# Substitutions in a minibinder against an Aeromonas tetratricopeptide repeat protein

The target is a tetratricopeptide repeat protein from Aeromonas.

Target sequence: MSARLEFEIIENEGRFVFPAAAEQPYRSLLDSLVSESSTDNEFVWSLQALHREEPQNLGVIASLAAHYASDEPETALEYAEKGLALAAALIPTDFTGTMDWREESNHTYFALLHSAIVANMFMGDNDEAWRLINHSLTLNPRDHLSVRLFRDQLPAYVAH

Starting binder sequence: MKVSVVIEKYDDEWYLAFDVERKGKWQRISAIEVESEDDARELIRRFAKKYGEDDFSLGDDDDSTSVDLRLAIGFFKLFLYLFR

Modelled complex:
């Protein structure tokens, strides 16, 4: 059982492994939202409190980034960049594989990318949005979050 | 802030797409691949029921006049992919 966030590579497929201790409080917050035993505002306040207690909890960061992505894109990008900095540092620079969508732990990473794309587009940072779209498509060619559809709303890509 | 729900066909696949208007600009924030136009319409009915019929409308250029956008965006993708 992992004591910290890790990235495993098995047969050129990557996946994140979350600390077991971090998963239960976040799962409980999600269950409260799904069961409607908390209001939307209470859910966000609880996410913010949990983030202060566990600043490296990627699920919490991803939920906050997604919450702010279109309404407060600067705030969303702050969360998304924090989460991506924590997670992407664990991916070896020479990794050439994919991250299988069937691994639920990978959903958080792709959600962070999605929120960063949306936020960068709202802020007019189109080159960064392109970079993030291409990164997501490289890791998930099936494109389960449909990020390729954002390309129609961007100027032509200029590779650097 | 306005939300528009659009049924469109892209690359021979059907999509239910969500666009928002912010400061005079429309931008896509999410899209869900569906098997048919009828599936897209059924999904819209589910969202309208959950979030109120006044929050969603159907059409190529439909404007939604009221949506709790922070929550809709924040958990829209997680909800749809986690429970799909």
């Amino acid at each position: 059982m992992s004591a910290r966030l890790e990235f495993e590579i098995i047969e050129n497929e990557g996946r994140f492994v979350f600390p077991a201790a971090a998963e239960q409080p976040y799962r409980s917050l999600l269950d409260s939202l799904v069961s409607e035993s908390s209001t939307d505002n209470e859910f966000v306040w609880s996410l913010q409190a949990l983030h202060r207690e566990e600043p490296q909890n990627l699920g919490v960061i991803a939920s906050l980034a997604a919450h702010y992505a279109s309404d407060e894109p600067e705030t969303a990008l702050e969360y998304a960049e924090k989460g991506l900095a924590l997670a992407a540092a664990l991916i070896p620079t020479d990794f050439t594989g994919t991250m299988d969508w069937r691994e639920e732990s990978n959903h958080t990473y792709f959600a962070l990318l999605h929120s960063a794309i949306v936020a960068n587009m709202f802020m007019g940072d189109n080159d960064e949005a392109w970079r993030l779209i291409n990164h997501s498509l490289t890791l998930n060619p099936r494109d389960h979050l449909s990020v390729r559809l954002f390309r129609d709303q961007l100027p032509a890509y200029v590779a650097h | 802030m306005k939300v528009s729900v659009v049924i469109e066909k892209y690359d021979d696949e059907w999509y239910l797409a969500f666009d928002v208007e912010r400061k005079g600009k429309w931008q896509r924030i999410s899209a869900i691949e569906v098997e048919s136009e009828d599936d897209a319409r059924e999904l819209i009915r589910r969202f309208a029921k959950k979030y109120g019929e006044d929050d969603f409308s159907l059409g190529d250029d439909d404007d939604s006049t009221s949506v709790d956008l922070r929550l809709a965006i924040g958990f829209f993708k997680l909800f749809l992919y986690l429970f799909r």

All structures and binding outcomes here are computed predictions, not experimental measurements.

## 1. Y15D, R28Q and L78F

Binder Y15 hydrogen-bonds to target R148 and packs against L149. Binder R28 lies against target F150, its backbone bonding to Q153, while binder L78 grazes target Y26 and S63. Would the Y15D/R28Q/L78F mutant be expected to bind better or worse than the starting baseline?

Prediction: Far worse. The mutant cannot be placed reliably on the target. Exchanging an aromatic ring for a short acid beside target L149 may contribute, but the substitutions are not separated.

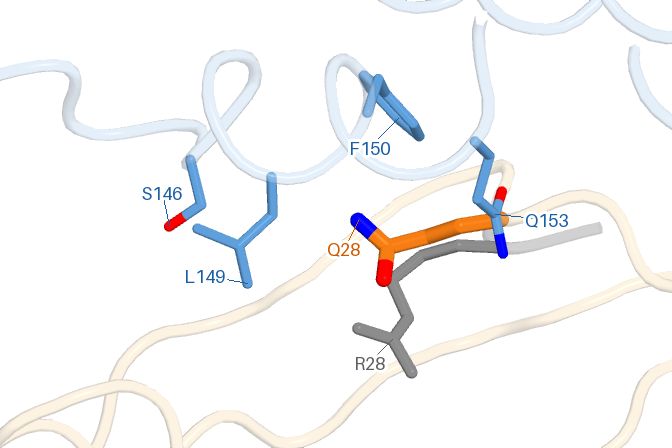
R28Q overlaid on the baseline pose near target L149, F150 and Q153, with the old side chain gray, the new one orange and target residues blue. In every panel, a dashed line is a polar contact in that particular model; some don't hold up in repeat predictions, and the text doesn't count them.

## 2. F76R, L78I and F79Q

In the binder's second helix, F76 and F79 lack steady contacts, and L78 grazes target Y26 and S63. If the binder carried F76R, L78I and F79Q, would its predicted binding strengthen?

Prediction: Yes, and this mutant becomes the baseline. The binder repositions, with R76 brushing target H67, Q79 brushing target A66 and H114, and I78 making no lasting contact. Polar side chains may suit this surface better, though such light contacts explain little.

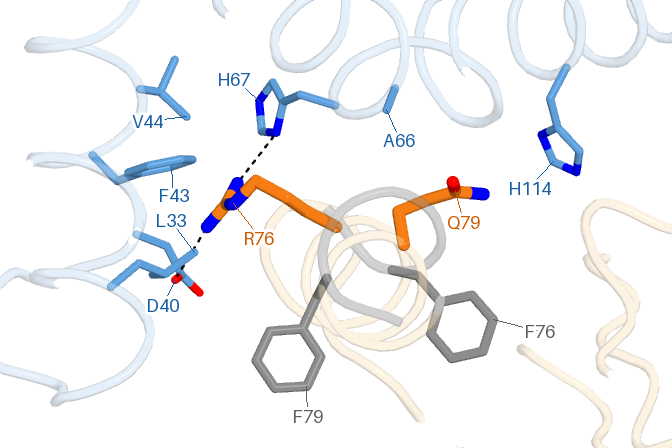
F76R and F79Q near target A66, H67 and H114, with the old binder overlaid on the new pose.

## 3. D19M, A31R and F83M

Binder D19 grazes target Q153, binder A31 skims target L145, S146 and L149, and binder F83 rests against target A111 and L145. Can D19M, A31R and F83M together be regarded as beneficial for modelled binding?

Prediction: No, they are highly detrimental, and the baseline stands. No dependable bound arrangement emerges. Arginine may be too bulky for the space around binder A31, although either other substitution could be responsible.

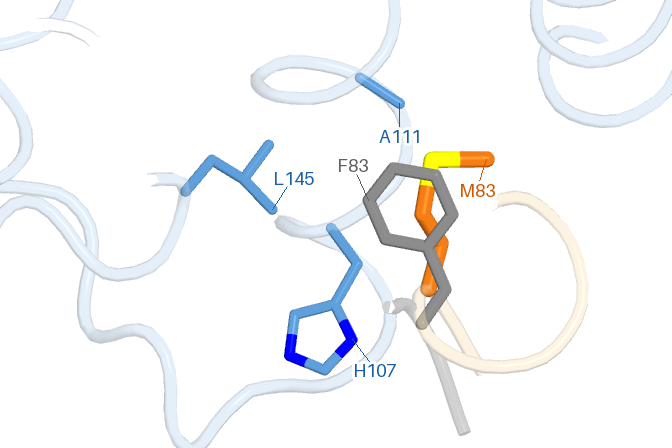
F83M beside target H107, A111 and L145.

## 4. Q27R

Q27, on the binder's third strand, hydrogen-bonds to the backbone of target V118 and F122 and packs against M121 and F122. Assuming the Q27R mutant were built, would it be expected to outbind the baseline?

Prediction: Probably not; it falls far short and is dropped. Its position on the target is uncertain. Glutamine's amide probably has a reach and geometry for those backbone bonds that the longer, charged arginine cannot match.

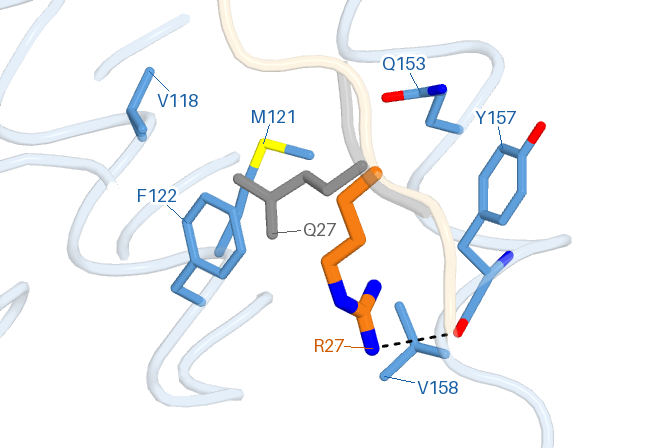
Q27R beside target V118, M121 and F122.

## 5. I29L and L80F

Binder I29 packs against target V118 and F122, and its backbone bonds to H114. Binder L80 contacts target L33. Would you expect I29L and L80F to destabilise the complex?

Prediction: No, stability likely stays about the same, and the baseline is retained. In a shifted pose, binder L29 meets target S70, binder F80 meets target A62, S63 and A111, and binder K77 gains a salt bridge to target D40. The new contacts may offset those lost.

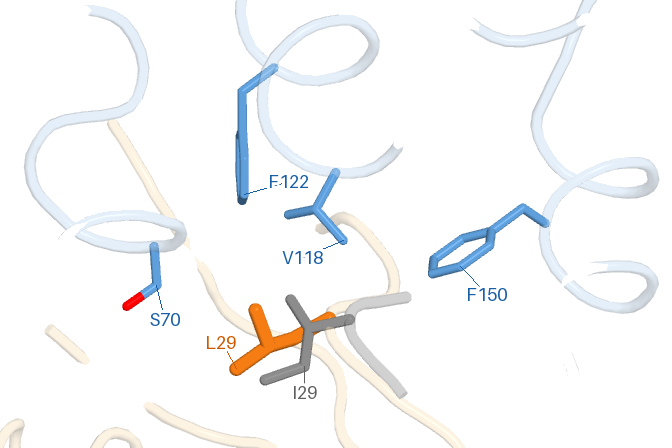
I29L among target S70, V118, F122 and F150.

## 6. Y10D, Y15H and R28K

Binder Y10 and Y15 together cover target S146, R148 and L149, with Y15 hydrogen-bonding to R148. Binder R28 contacts target F150 and Q153. Would the Y10D/Y15H/R28K mutant be predicted to bind better or worse than the baseline?

Prediction: Worse, so it is discarded. Binder H15 and K28 keep most of the old contacts, but D10 packs only against target L149. As the binder moves, its E13 replaces its D11 in a salt bridge with target R148, and its E33 pairs with target R142. Reduced aromatic packing may outweigh the gains.

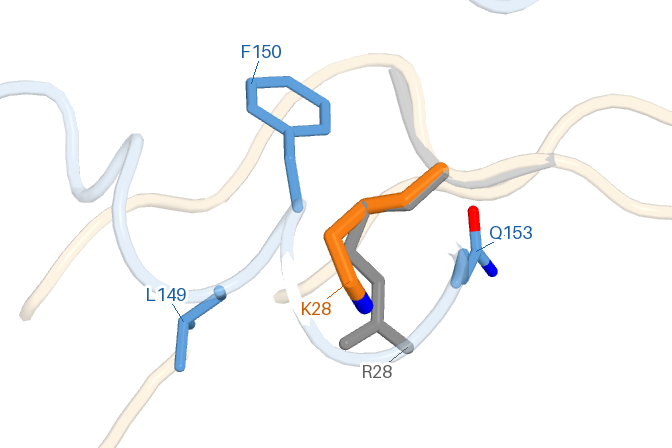
R28K beside target L149, F150 and Q153.

## 7. K77L

K77, in the binder's second helix, only brushes target D40. If the binder carried K77L, would its computed binding get stronger?

Prediction: No, it stays about the same, and the baseline is unchanged. The pose shifts and L77 finds no steady partner, suggesting that the lysine contributes little in this baseline.

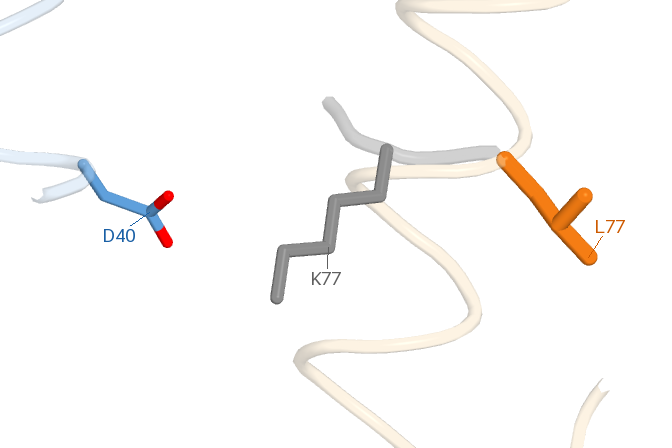
K77L near target D40.

## 8. R22K and Q27R

Binder R22 hydrogen-bonds to the backbone of target S70 and lies against P73 and F122. Binder Q27 bonds to the target backbone at V118 and F122. Can R22K with Q27R be regarded as beneficial for predicted binding?

Prediction: No, the pair is detrimental and is not kept. No reliable pose is found. Q27R is damaging alone and could account for the loss; why the pair suffers less is unexplained.

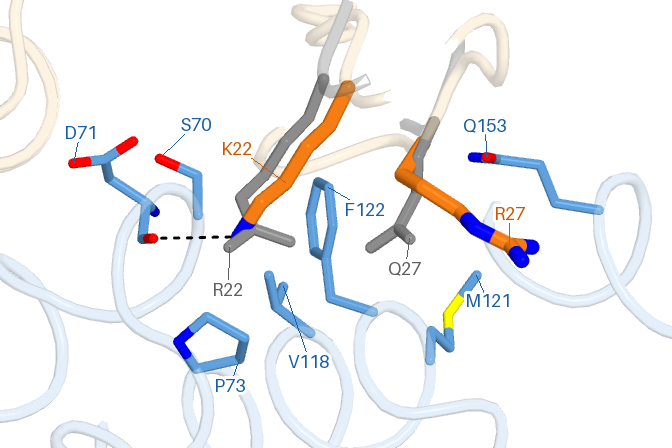
R22K and Q27R near target S70, P73, V118 and F122.

## 9. Y15F and F83Y

Binder Y15 packs against target S146 and L149 and hydrogen-bonds to R148. Binder F83 contacts target A111 and L145. If built, would the Y15F/F83Y mutant be expected to outbind the baseline?

Prediction: Most likely, yes, and both substitutions carry forward. In an adjusted pose, binder F15 packs against target S146, R148 and L149, binder E13 gains a salt bridge to R148, and binder Y83 grazes target H144. The ring at position 15 seems to matter more than its hydroxyl, though neither substitution can take sole credit.

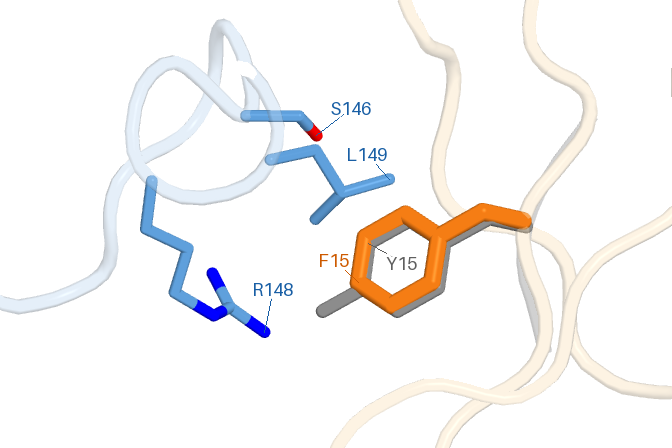
Y15F beside target S146, R148 and L149.

## 10. D19N, R28S and K77L

Binder D19 grazes target Q153, binder R28 contacts target F150 and Q153, and binder K77 now rests on target L33. Would you expect D19N, R28S and K77L to destabilise the complex?

Prediction: Yes, it is likely destabilised, so the baseline holds. Binder N19 and S28 keep the same partners, but L77 disengages, the pose shifts, and binder Y10 loses a hydrogen bond to target R151. That loss, or serine's smaller surface against target F150, may be responsible.

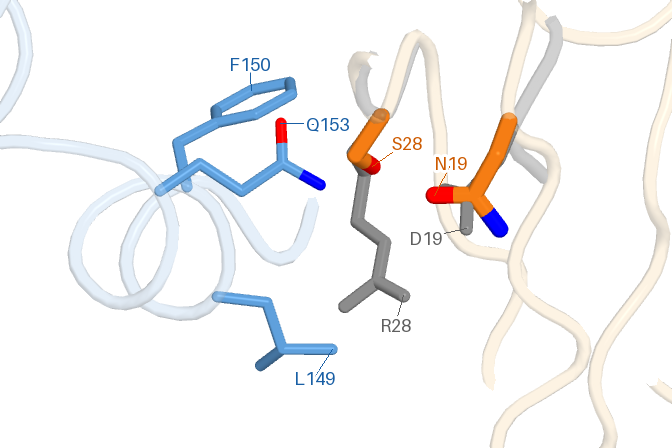
R28S and D19N near target L149, F150 and Q153.

## 11. K25L

K25, on the binder's third strand, lightly touches target M121. Would the K25L mutant be expected to bind better or worse than the baseline?

Prediction: Worse, so lysine stays. L25 makes no persistent contact with the target. Losing so faint a contact does not readily explain the decline.

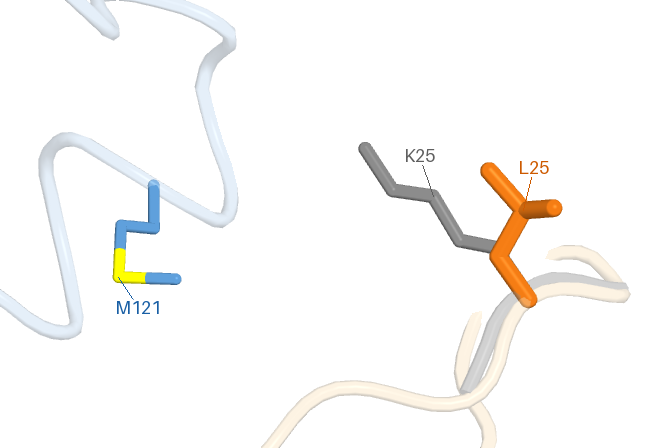
K25L near target M121.

## 12. K25G and R76L

Binder K25 skims target M121, and binder R76 now packs against target A66. If the binder carried K25G and R76L, would its predicted binding strengthen?

Prediction: No, it weakens instead, and neither substitution is kept. Both new residues lack steady contacts in the altered pose, although binder L80 reaches target H114. Lost arginine packing may matter, as may removing K25, particularly since glycine tends to destabilise strands.

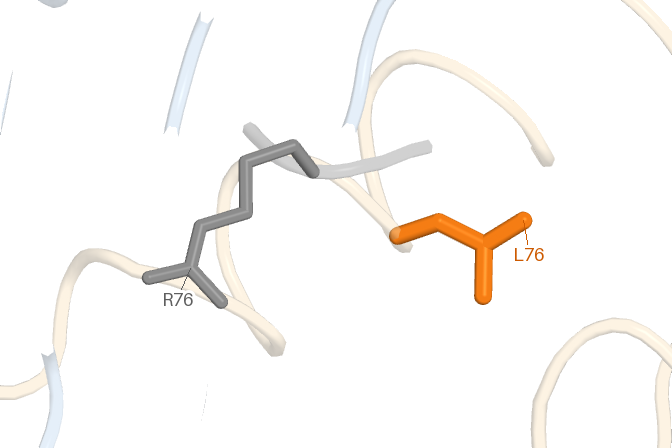
R76L with the old binder overlaid on the new pose and no target residue near enough to draw.

## 13. F15W, A31R and R76V

Binder F15 covers target S146, R148 and L149, binder A31 skims target L145, S146 and L149, and binder R76 meets target A66. Can F15W, A31R and R76V be regarded as beneficial for modelled binding?

Prediction: No, they are severely detrimental, and the baseline remains. The binder has no trustworthy placement. Both mutants containing A31R fare very poorly, which suggests crowding at that position without isolating it as the cause.

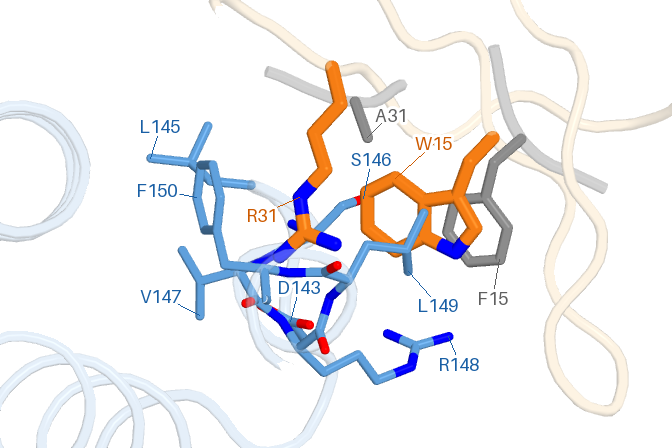
A31R and F15W overlaid on the baseline pose near target L145, S146, R148 and L149.

## 14. S30A

S30, on the binder's third strand, makes glancing contact with target H114 and F150. Assuming the S30A mutant were built, would it be predicted to outbind the baseline?

Prediction: Most likely, yes, and by a large margin, making it the new baseline. A30 keeps the same light contacts. Elsewhere, binder Q79 gains hydrogen bonds to target S115 and the A111 backbone, and binder Y83 packs against target W101. The local contacts do not explain the gain, but removing a poorly satisfied hydroxyl may let the interface settle.

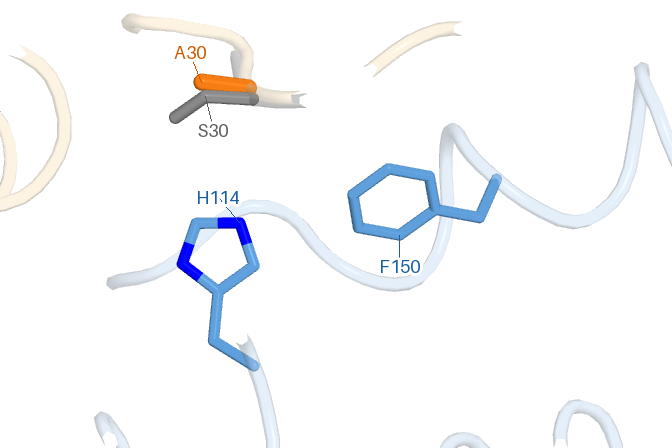
S30A beside target H114 and F150.

## 15. E13Q, Q27I and Q79F

Binder E13 forms a salt bridge with target R148. Binder Q27 hydrogen-bonds to target V118 and F122, and binder Q79 to target A111, H114 and S115. Would you expect E13Q, Q27I and Q79F to destabilise the complex?

Prediction: Yes, it is likely to be greatly destabilised, and the mutant is rejected. Binder Q13 keeps only a hydrogen bond to target R148. Binder I27 packs against target M121 and F122, and binder F79 against target A111, H114 and L145, but neither side chain can form the old bonds. Packing apparently cannot replace this set of polar interactions.

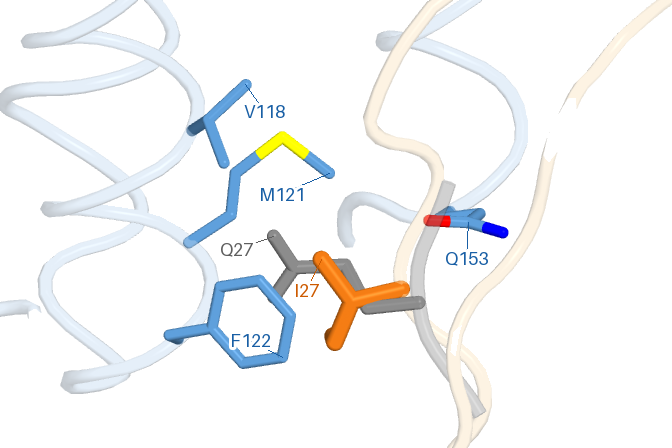
Q27I beside target V118, M121 and F122.

## What this target wants from a binder

The best design comes from mutant 14 and carries Y15F, S30A, F76R, L78I, F79Q and F83Y. It is predicted to bind far better than the starting binder, with a confidently modelled interface.

Final binder sequence: MKVSVVIEKYDDEWFLAFDVERKGKWQRIAAIEVESEDDARELIRRFAKKYGEDDFSLGDDDDSTSVDLRLAIGFRKIQLYLYR

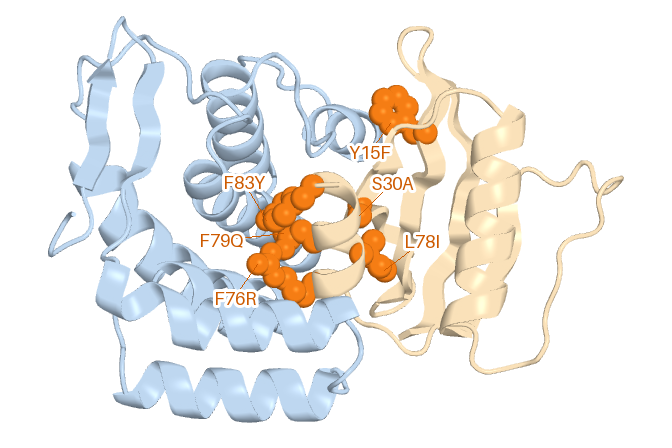
The final complex, with the target pale blue, the binder pale orange and side chains that differ from the start as orange spheres.

On the binder's strands, the predictions favor glutamine at 27 to bond with the target backbone at V118 and F122, alanine at 30 beside target H114 and F150, and lysine at 25. Single substitutions support each choice. Binder V20, R22 and I29 also surround target F122. Less directly, the results favor aromatic Y10 and F15 against target R148 and L149, with acidic E13 pairing with that arginine.

On the binder's second helix, the favored design mixes hydrogen bonding with packing. Polar R76 bonds to target Y26 and S63, and Q79 to target A111, H114 and S115. Aromatic F75 and Y83 cover the target patches around A66 and W101, respectively. These roles come from modelled contacts and combined substitutions, so their individual worth is less certain.

The predictions argue against arginine at binder position 27 and leucine at 25. More tentatively, they disfavor a bulky charged residue at 31, aspartate in place of the rings at 10 and 15, and hydrophobic replacements for Q27, R76 or Q79.